Biochemist: The target is a glutaredoxin domain-containing protein from Clostridium botulinum: MIKVIGKENCPKCYITKKRLTDNEINFQYIDFEKDLNEKEQNEYISIARKQGQMALPLLFKNNTLVKTEDIL

The starting nanobody, numbered sequentially, is: QVQLVESGGGSVQAGGSLRLSCAASGNTYSLETMGWFRQGPGKEREGVASIIRIGGRTYYTDSVKGRFTISQDNAKNTIYLQMNSLKPEDTAMYFCAGSRRVRFGLLREEDVNYWGRGTQVTVSS

This is the structural model for those sequences.
């Protein structure tokens, strides 16, 4: 299942969910600020920085960071 | 945290109608799917209907197709279950359910993150 880490007031996050839905891709949405504690937030930041990804949304396939285009 | 509050349950004669409501509050931005489950006397809880909030795609268990309609009001963070042509077999505690997941198909109990406390529906012969 695809995991999407996003936030409120994030046009890119909404567009990503819409694209996944339009392509009938199963996903879980997690709000970075409201659904994660500080430890979990730091883990996602660490993973993103190691991969050069600096902006939400973050997408994971089988715990591997991926780009939206790679799963459409 | 998300809180789900159901209303609209009650007793009706067979052939009657009821409309259930479920209002969501709290961190509702992560609710991607909402739906209804029910648990009848001596039975396991089963999915009834669900709706994917983006796009409004709906799913139903076979026994309610054509009789029940799930809908949503995005402005109120509320879903509804219009229940028509009720049968004694529809007697159950009805639970609102919310999920952070989109899975195409009827919402599964394993994907539910938030439950309401339930509202009783009783259909007499």
């Amino acid at each position: 299942m695809i995991k999407v880490i996003g936030k409120e007031n994030c046009p890119k996050c909404y567009i990503t969910k819409k694209r996944l839905t339009d392509n009938e891709i199963n996903f879980q949405y997690i709000d970075f600020e409201k659904d994660l504690n500080e430890k979990e937030q730091n883990e996602y930041i660490s993973i993103a920085r190691k991969q050069g990804q600096m902006a939400l949304p973050l997408l994971f396939k089988n715990n591997t960071l991926v780009k939206t285009e790679d799963i459409l | 945290q998300v809180q789900l509050v159901e209303s609209g349950g009650g007793s009706v004669q067979a052939g009657g109608s009821l409309r259930l409501s479920c209002a969501a509050s709290g961190n509702t931005y992560s609710l991607e799917t909402m739906g209804w489950f029910r648990q009848g006397p001596g039975k396991e809880r089963e999915g009834v209907a669900s709706i994917i909030r983006i796009g409004g795609r709906t799913y139903y268990t076979d026994s309610v197709k054509g009789r029940f309609t799930i809908s949503q009001d995005n402005a109120k963070n509320t879903i509804y279950l219009q229940m028509n042509s009720l049968k004694p077999e529809d007697t159950a505690m009805y639970f609102c359910a919310g999920s952070r997941r989109v899975r195409f198909g009827l919402l599964r109990e394993e994907d539910v993150n938030y439950w309401g406390r339930g509202t009783q529906v009783t259909v007499s012969s």

All structures and binding outcomes here are computed, not measured.

Predict what the binder substitution Arg101Ile does to target engagement.

Structural biologist: Probably stronger engagement, making this the incumbent. In CDR3, isoleucine keeps arginine's packing against target Met1 and Gln28, suggesting that this spot needs no charge. Elsewhere, binder Ile54 gains target Tyr14, while binder Ser30 loses its hydrogen bond to target Asp35.

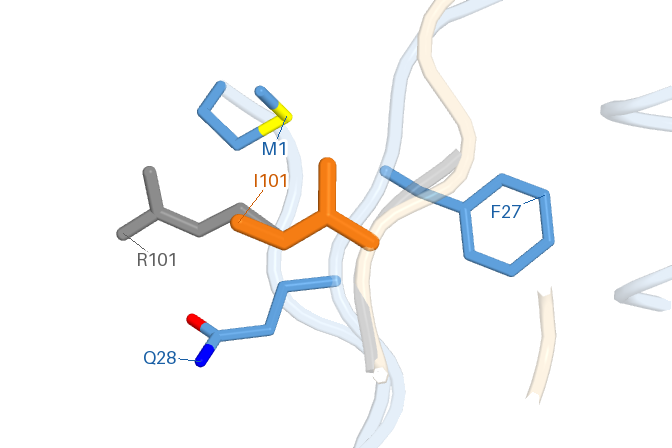
Arg101Ile near target Met1, Phe27 and Gln28, with the old side chain gray, the new one orange and target residues blue. Only one of the repeated predictions is pictured each time, with dashes for its possible hydrogen bonds; the description keeps to bonds found in a majority of the models.

Biochemist: Would Glu32Arg with Ile101Leu be a step backward?

Structural biologist: Yes, predicted binding worsens. In CDR1, Arg32 gives up glutamate's salt bridge to target Lys17, which it may repel, and its packing on target Phe27. Leu101 shifts off target Gln28. Either could be responsible.

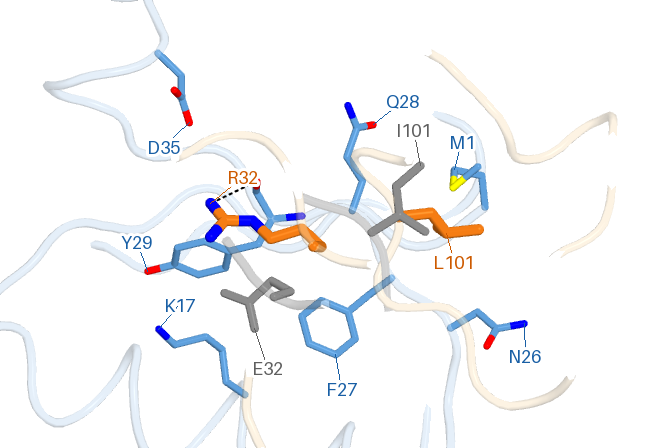
Glu32Arg and Ile101Leu near target Lys17, Phe27, Gln28 and Tyr29.

Biochemist: Is binding lower or higher after Ser30Asn and Phe104Leu?

Structural biologist: Lower, by prediction. Asn30 hydrogen-bonds to target Asp35, but leucine in CDR3 loses the ring's contacts with target Thr21 and Ile25, perhaps covering too little surface.

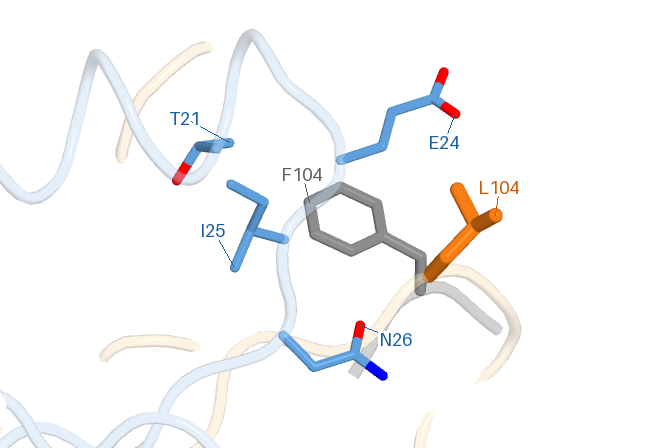
Phe104Leu near target Thr21, Glu24, Ile25 and Asn26.

Biochemist: I only have budget for improvements. Does Arg57Ser with Arg100Lys qualify?

Structural biologist: It doesn't; predicted binding is flat. Serine in CDR2 drops the salt bridge to target Glu24, while Lys100 adds one to target Asp35. They may cancel, or both may matter little.

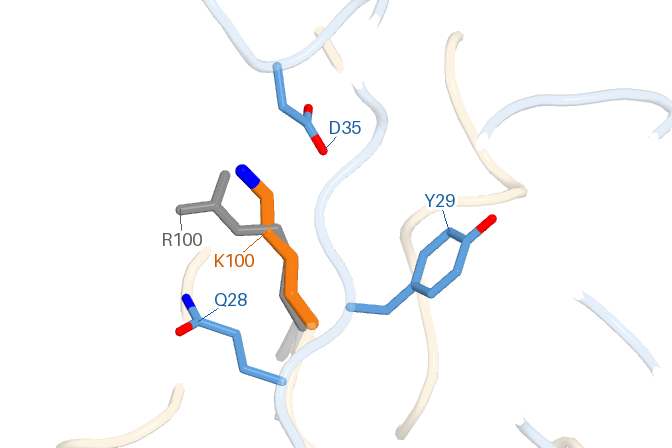
Arg100Lys near target Gln28, Tyr29 and Asp35.

Biochemist: What do you expect from Arg57Lys with Arg103His?

Structural biologist: Probably no change in engagement. Lysine preserves the charge pairing with target Glu24. His103 only grazes target Asn26, where arginine packs, at little apparent cost.

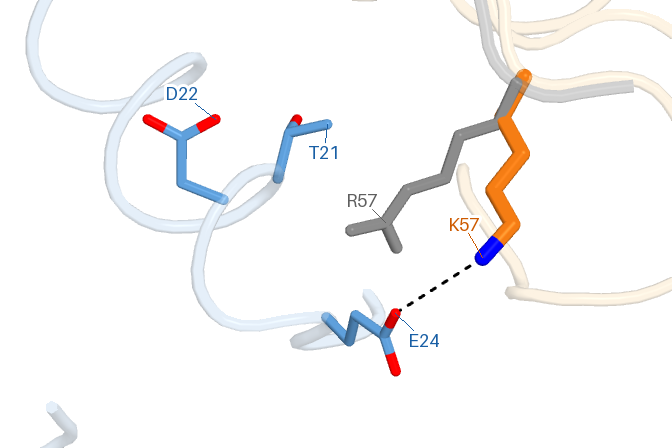
Arg57Lys near target Thr21, Asp22 and Glu24.

Biochemist: Would Arg100Phe with Ile101His set us back?

Structural biologist: Yes, modelled binding worsens. Phe100 keeps the backbone bond to target Tyr29 but lays a nonpolar ring against target Asp35. His101 loses target Met1, and binder Glu32 leaves target Phe27. New hydrogen bonds from binder Ser30 apparently don't compensate.

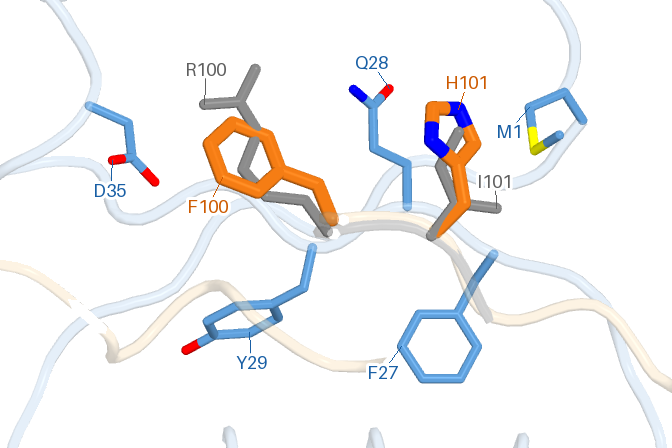
Arg100Phe and Ile101His near target Met1, Gln28, Tyr29 and Asp35.

Biochemist: Does Tyr29Phe lower or raise binding?

Structural biologist: Neither; the prediction is essentially the same. Both rings rest against target Glu8, so the hydroxyl seems dispensable in this setting.

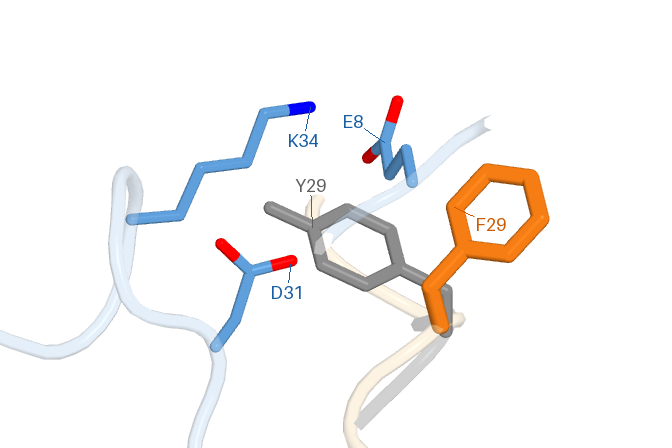
Tyr29Phe near target Glu8, Asp31 and Lys34.

Biochemist: Do Tyr29Lys, Ile54Tyr, Val102Asp and Phe104Tyr together earn a place in my budget?

Structural biologist: They don't; predicted binding falls sharply, with no reliable docking arrangement. Burying aspartate where valine meets target Phe27 could be costly, but I can't separate the four substitutions.

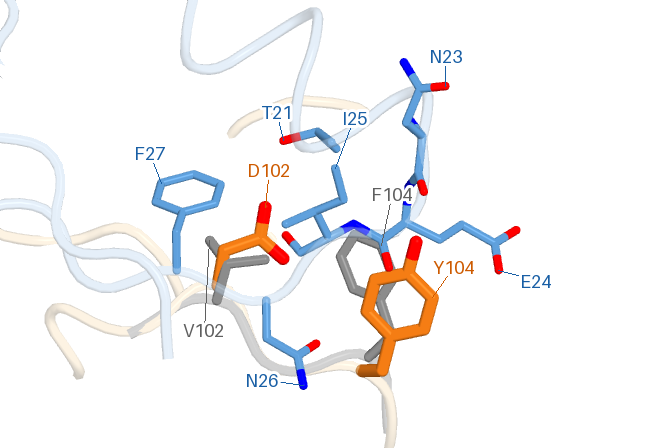
Phe104Tyr and Val102Asp, laid onto the earlier design's pose, near target Thr21, Glu24, Asn26 and Phe27.

Biochemist: Predict the consequence of Tyr29Ser with Val102Ala.

Structural biologist: Probably stronger engagement; both carry into the new incumbent. Ser29 still touches target Glu8 and adds a hydrogen bond to target Asp31. Ala102 retains both packing and backbone bonding with target Phe27, so a methyl group seems sufficient.

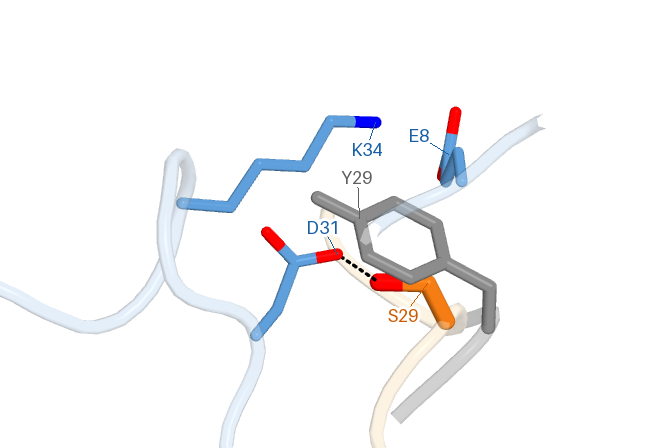
Tyr29Ser near target Glu8, Asp31 and Lys34.

Biochemist: Would Arg57Ile with Phe104Leu be a step backward?

Structural biologist: Yes, a large one in the prediction. Isoleucine cannot form the salt bridge to target Glu24, and Leu104 again loses target Thr21. Weakening neighboring contacts together may compound the cost.

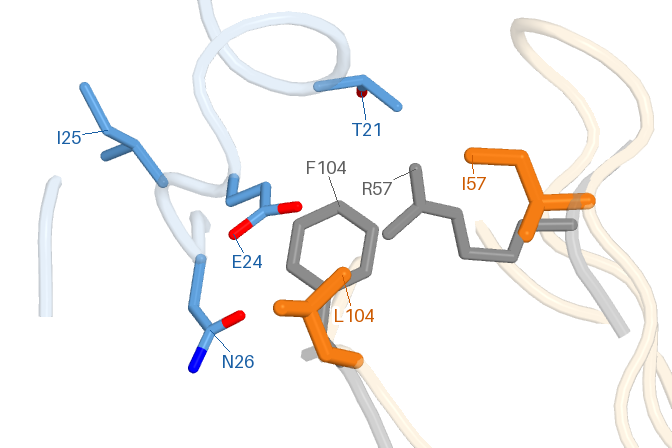
Phe104Leu and Arg57Ile near target Thr21, Glu24, Ile25 and Asn26.

Biochemist: Is binding lower or higher after Ser29Phe and Ser30Phe?

Structural biologist: Far lower, as modelled, and the binder's placement becomes uncertain. Neither ring can replace the serines' hydrogen bonds to target Asp31 and Asp35. Phe29 is tolerated in an earlier variant, so I suspect Phe30 or the combination.

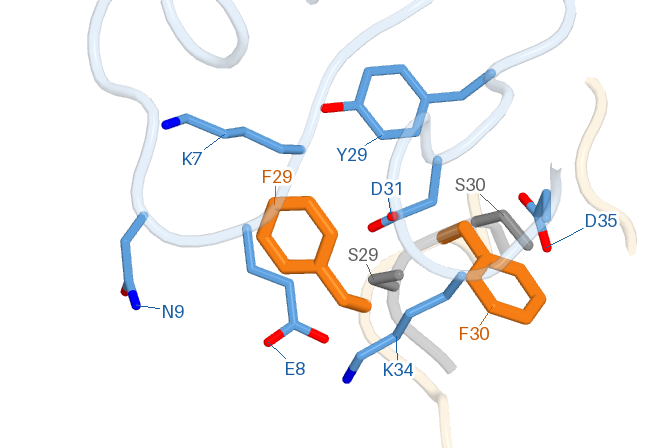
Ser29Phe and Ser30Phe near target Glu8, Asp31, Lys34 and Asp35.

Biochemist: Does Asn27Gly with Arg57Lys qualify for funding?

Structural biologist: It doesn't; expected binding is flat. Glycine in CDR1 gives up asparagine's contact with target Lys34, apparently a minor one, and lysine again pairs with target Glu24.

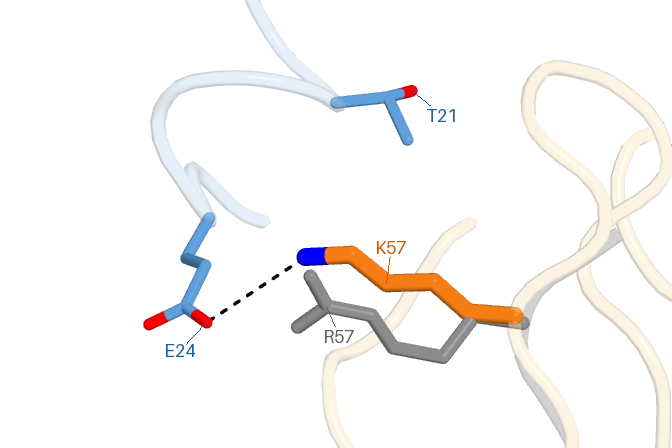
Arg57Lys near target Thr21 and Glu24.

Biochemist: What is your prediction for Glu32Gln?

Structural biologist: Probably stronger engagement, so it joins the incumbent. Glutamine loses the salt bridge to target Lys17 but still packs against target Phe27 and Tyr29. A neutral amide may be easier to bury beside those rings than a charge.

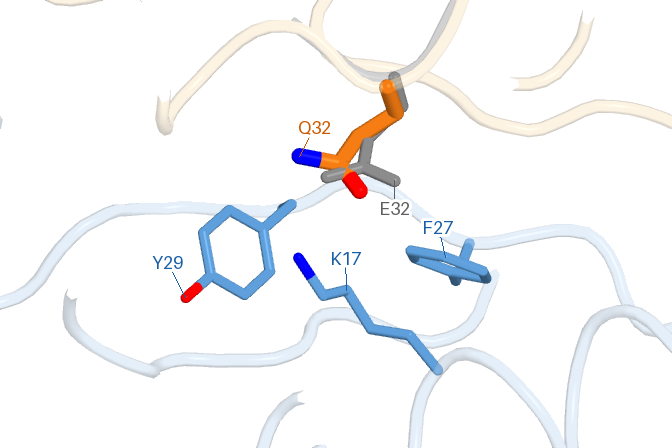
Glu32Gln near target Lys17, Phe27 and Tyr29.

Biochemist: Would Ile54Arg with Arg103Lys lose ground?

Structural biologist: Yes, predicted binding worsens. In CDR2, Arg54 keeps isoleucine's helix contacts and adds target Thr21, but puts positive charge beside target Lys17 and Lys18, plausibly a mismatch. Lys103 also largely withdraws from target Asn26.

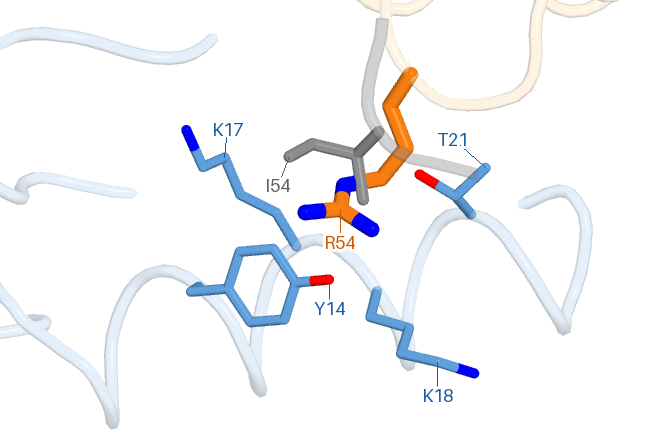
Ile54Arg near target Tyr14, Lys17, Lys18 and Thr21.

Biochemist: Lower or higher after Ser30Arg alone?

Structural biologist: Lower, in the prediction. Where serine makes little contact, arginine forms a salt bridge to target Asp35 and a hydrogen bond to the backbone of target Lys34. Binder Asn27 loses its own bond to that aspartate, but the contacts don't clearly explain the decline.

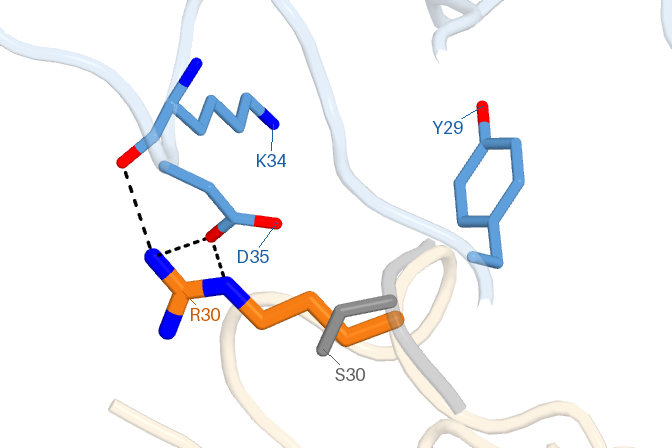
Ser30Arg near target Tyr29, Lys34 and Asp35.

Biochemist: Is the combination of Asn27Ser, Arg57Lys, Arg103Ile and Phe104Tyr worth my budget?

Structural biologist: No; computed binding drops steeply, leaving no trustworthy pose. The old residues contact target Lys34, Glu24 and Asn26, among others. Lys57 is tolerated elsewhere, while Tyr104 appears in another collapse, making its added hydroxyl a suspect, though an unproven one.

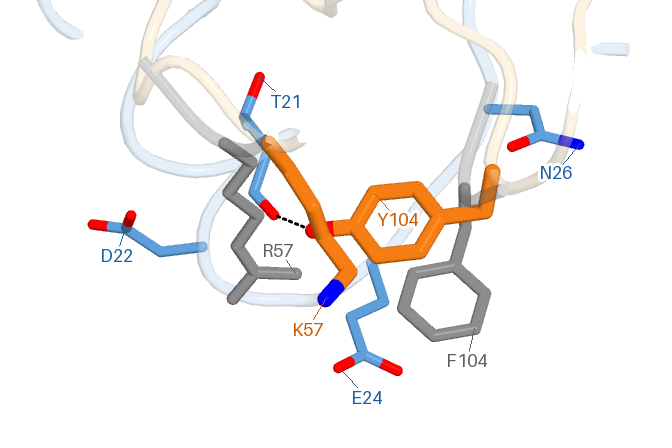
Phe104Tyr and Arg57Lys near target Thr21, Asp22, Glu24 and Asn26.

Biochemist: Predict the consequence of Ser29Tyr, Ser30Arg, Ile54Leu and Gly55Lys together.

Structural biologist: Probably stronger engagement; all four enter the incumbent. The restored tyrosine now packs against target Lys7, Glu8, Tyr29 and Asp31, hydrogen-bonding to the last. Arg30 pairs with target Asp35. Leu54 stays on the helix, adding a backbone hydrogen bond with target Lys18, and Lys55 reaches target Thr21 and Glu24, where glycine has no lasting contact. Credit can't be divided, but Arg30's effect seems to depend on its company.

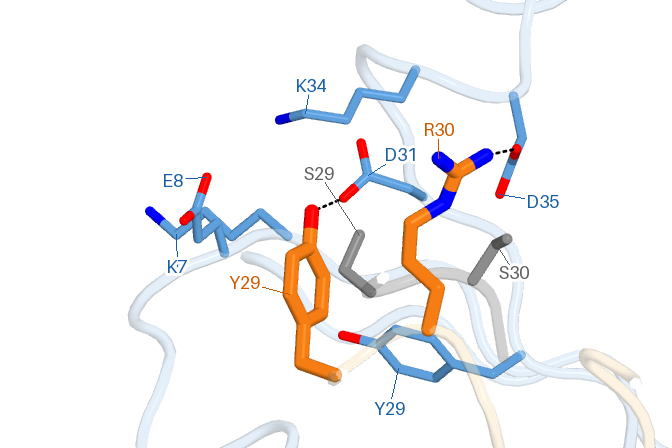
Ser29Tyr and Ser30Arg near target Lys7, Glu8, Asp31 and Asp35.

Biochemist: Would Leu31Ile with Arg100His be a step backward?

Structural biologist: No, a predicted step forward, and both are kept. His100 retains the backbone bond to target Tyr29 but surrenders a salt bridge to target Asp35. Neither leucine nor isoleucine at 31 steadily touches the target, so the contacts leave this gain unexplained.

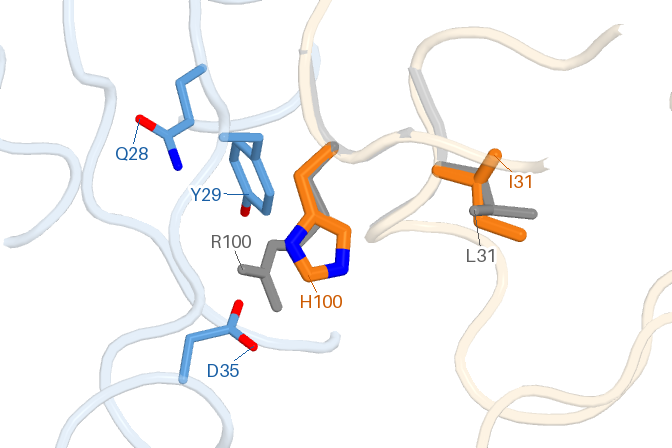
Arg100His and Leu31Ile near target Gln28, Tyr29 and Asp35.

Biochemist: Is binding lower or higher after Tyr29Lys and Arg103Phe?

Structural biologist: Much lower, as predicted. Lys29 keeps only a backbone hydrogen bond with target Lys17, losing all the ring's packing and its bond to target Asp31. Phe103 still meets target Asn26, so position 29 is the likelier cause.

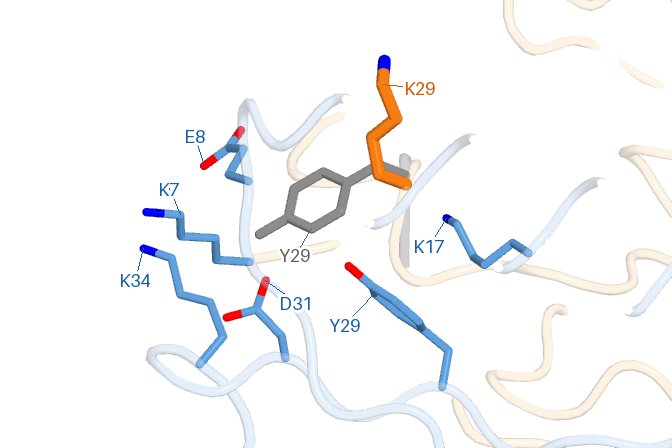
Tyr29Lys near target Lys7, Glu8, Lys17 and Asp31.

Biochemist: Which design comes out best?

Structural biologist: The incumbent that adds Ile31 and His100, with a confidently modelled interface and far better predicted binding than the start: QVQLVESGGGSVQAGGSLRLSCAASGNTYRIQTMGWFRQGPGKEREGVASIIRLKGRTYYTDSVKGRFTISQDNAKNTIYLQMNSLKPEDTAMYFCAGSHIARFGLLREEDVNYWGRGTQVTVSS

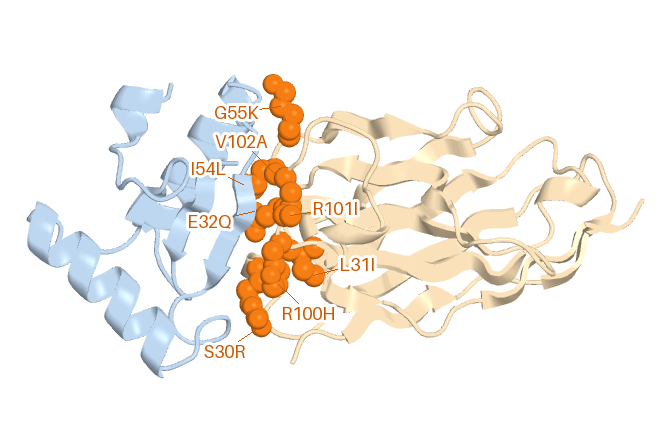
The final complex, with the target pale blue, the binder pale orange and side chains differing from the start as orange spheres.

Biochemist: What does this target want from a binder?

Structural biologist: The predictions favor a CDR3 lying along the target's strand, with binder positions 100 and 102 making backbone bonds to target Tyr29 and Phe27. Histidine suits 100, isoleucine 101 and alanine 102. Keep Phe104 against target Thr21, Glu24 and Ile25: every variant replacing it fares worse, though none changes it alone.

In CDR1, they favor neutral Gln32 against the target's aromatic rings, and tyrosine or serine at 29, hydrogen-bonding to target Asp31. Arg30 pairs with target Asp35 but is favored only alongside other substitutions. In CDR2, they favor an aliphatic residue at 54 against the helix, and accommodate positive side chains at 55 and 57 near target Glu24.

On evidence from combined substitutions, avoid positive charge at binder positions 29, 32 and 54, aspartate at 102 and adjacent phenylalanines at 29 and 30. Don't chase salt bridges for their own sake: predicted binding can rise when one is lost and fall when one is gained.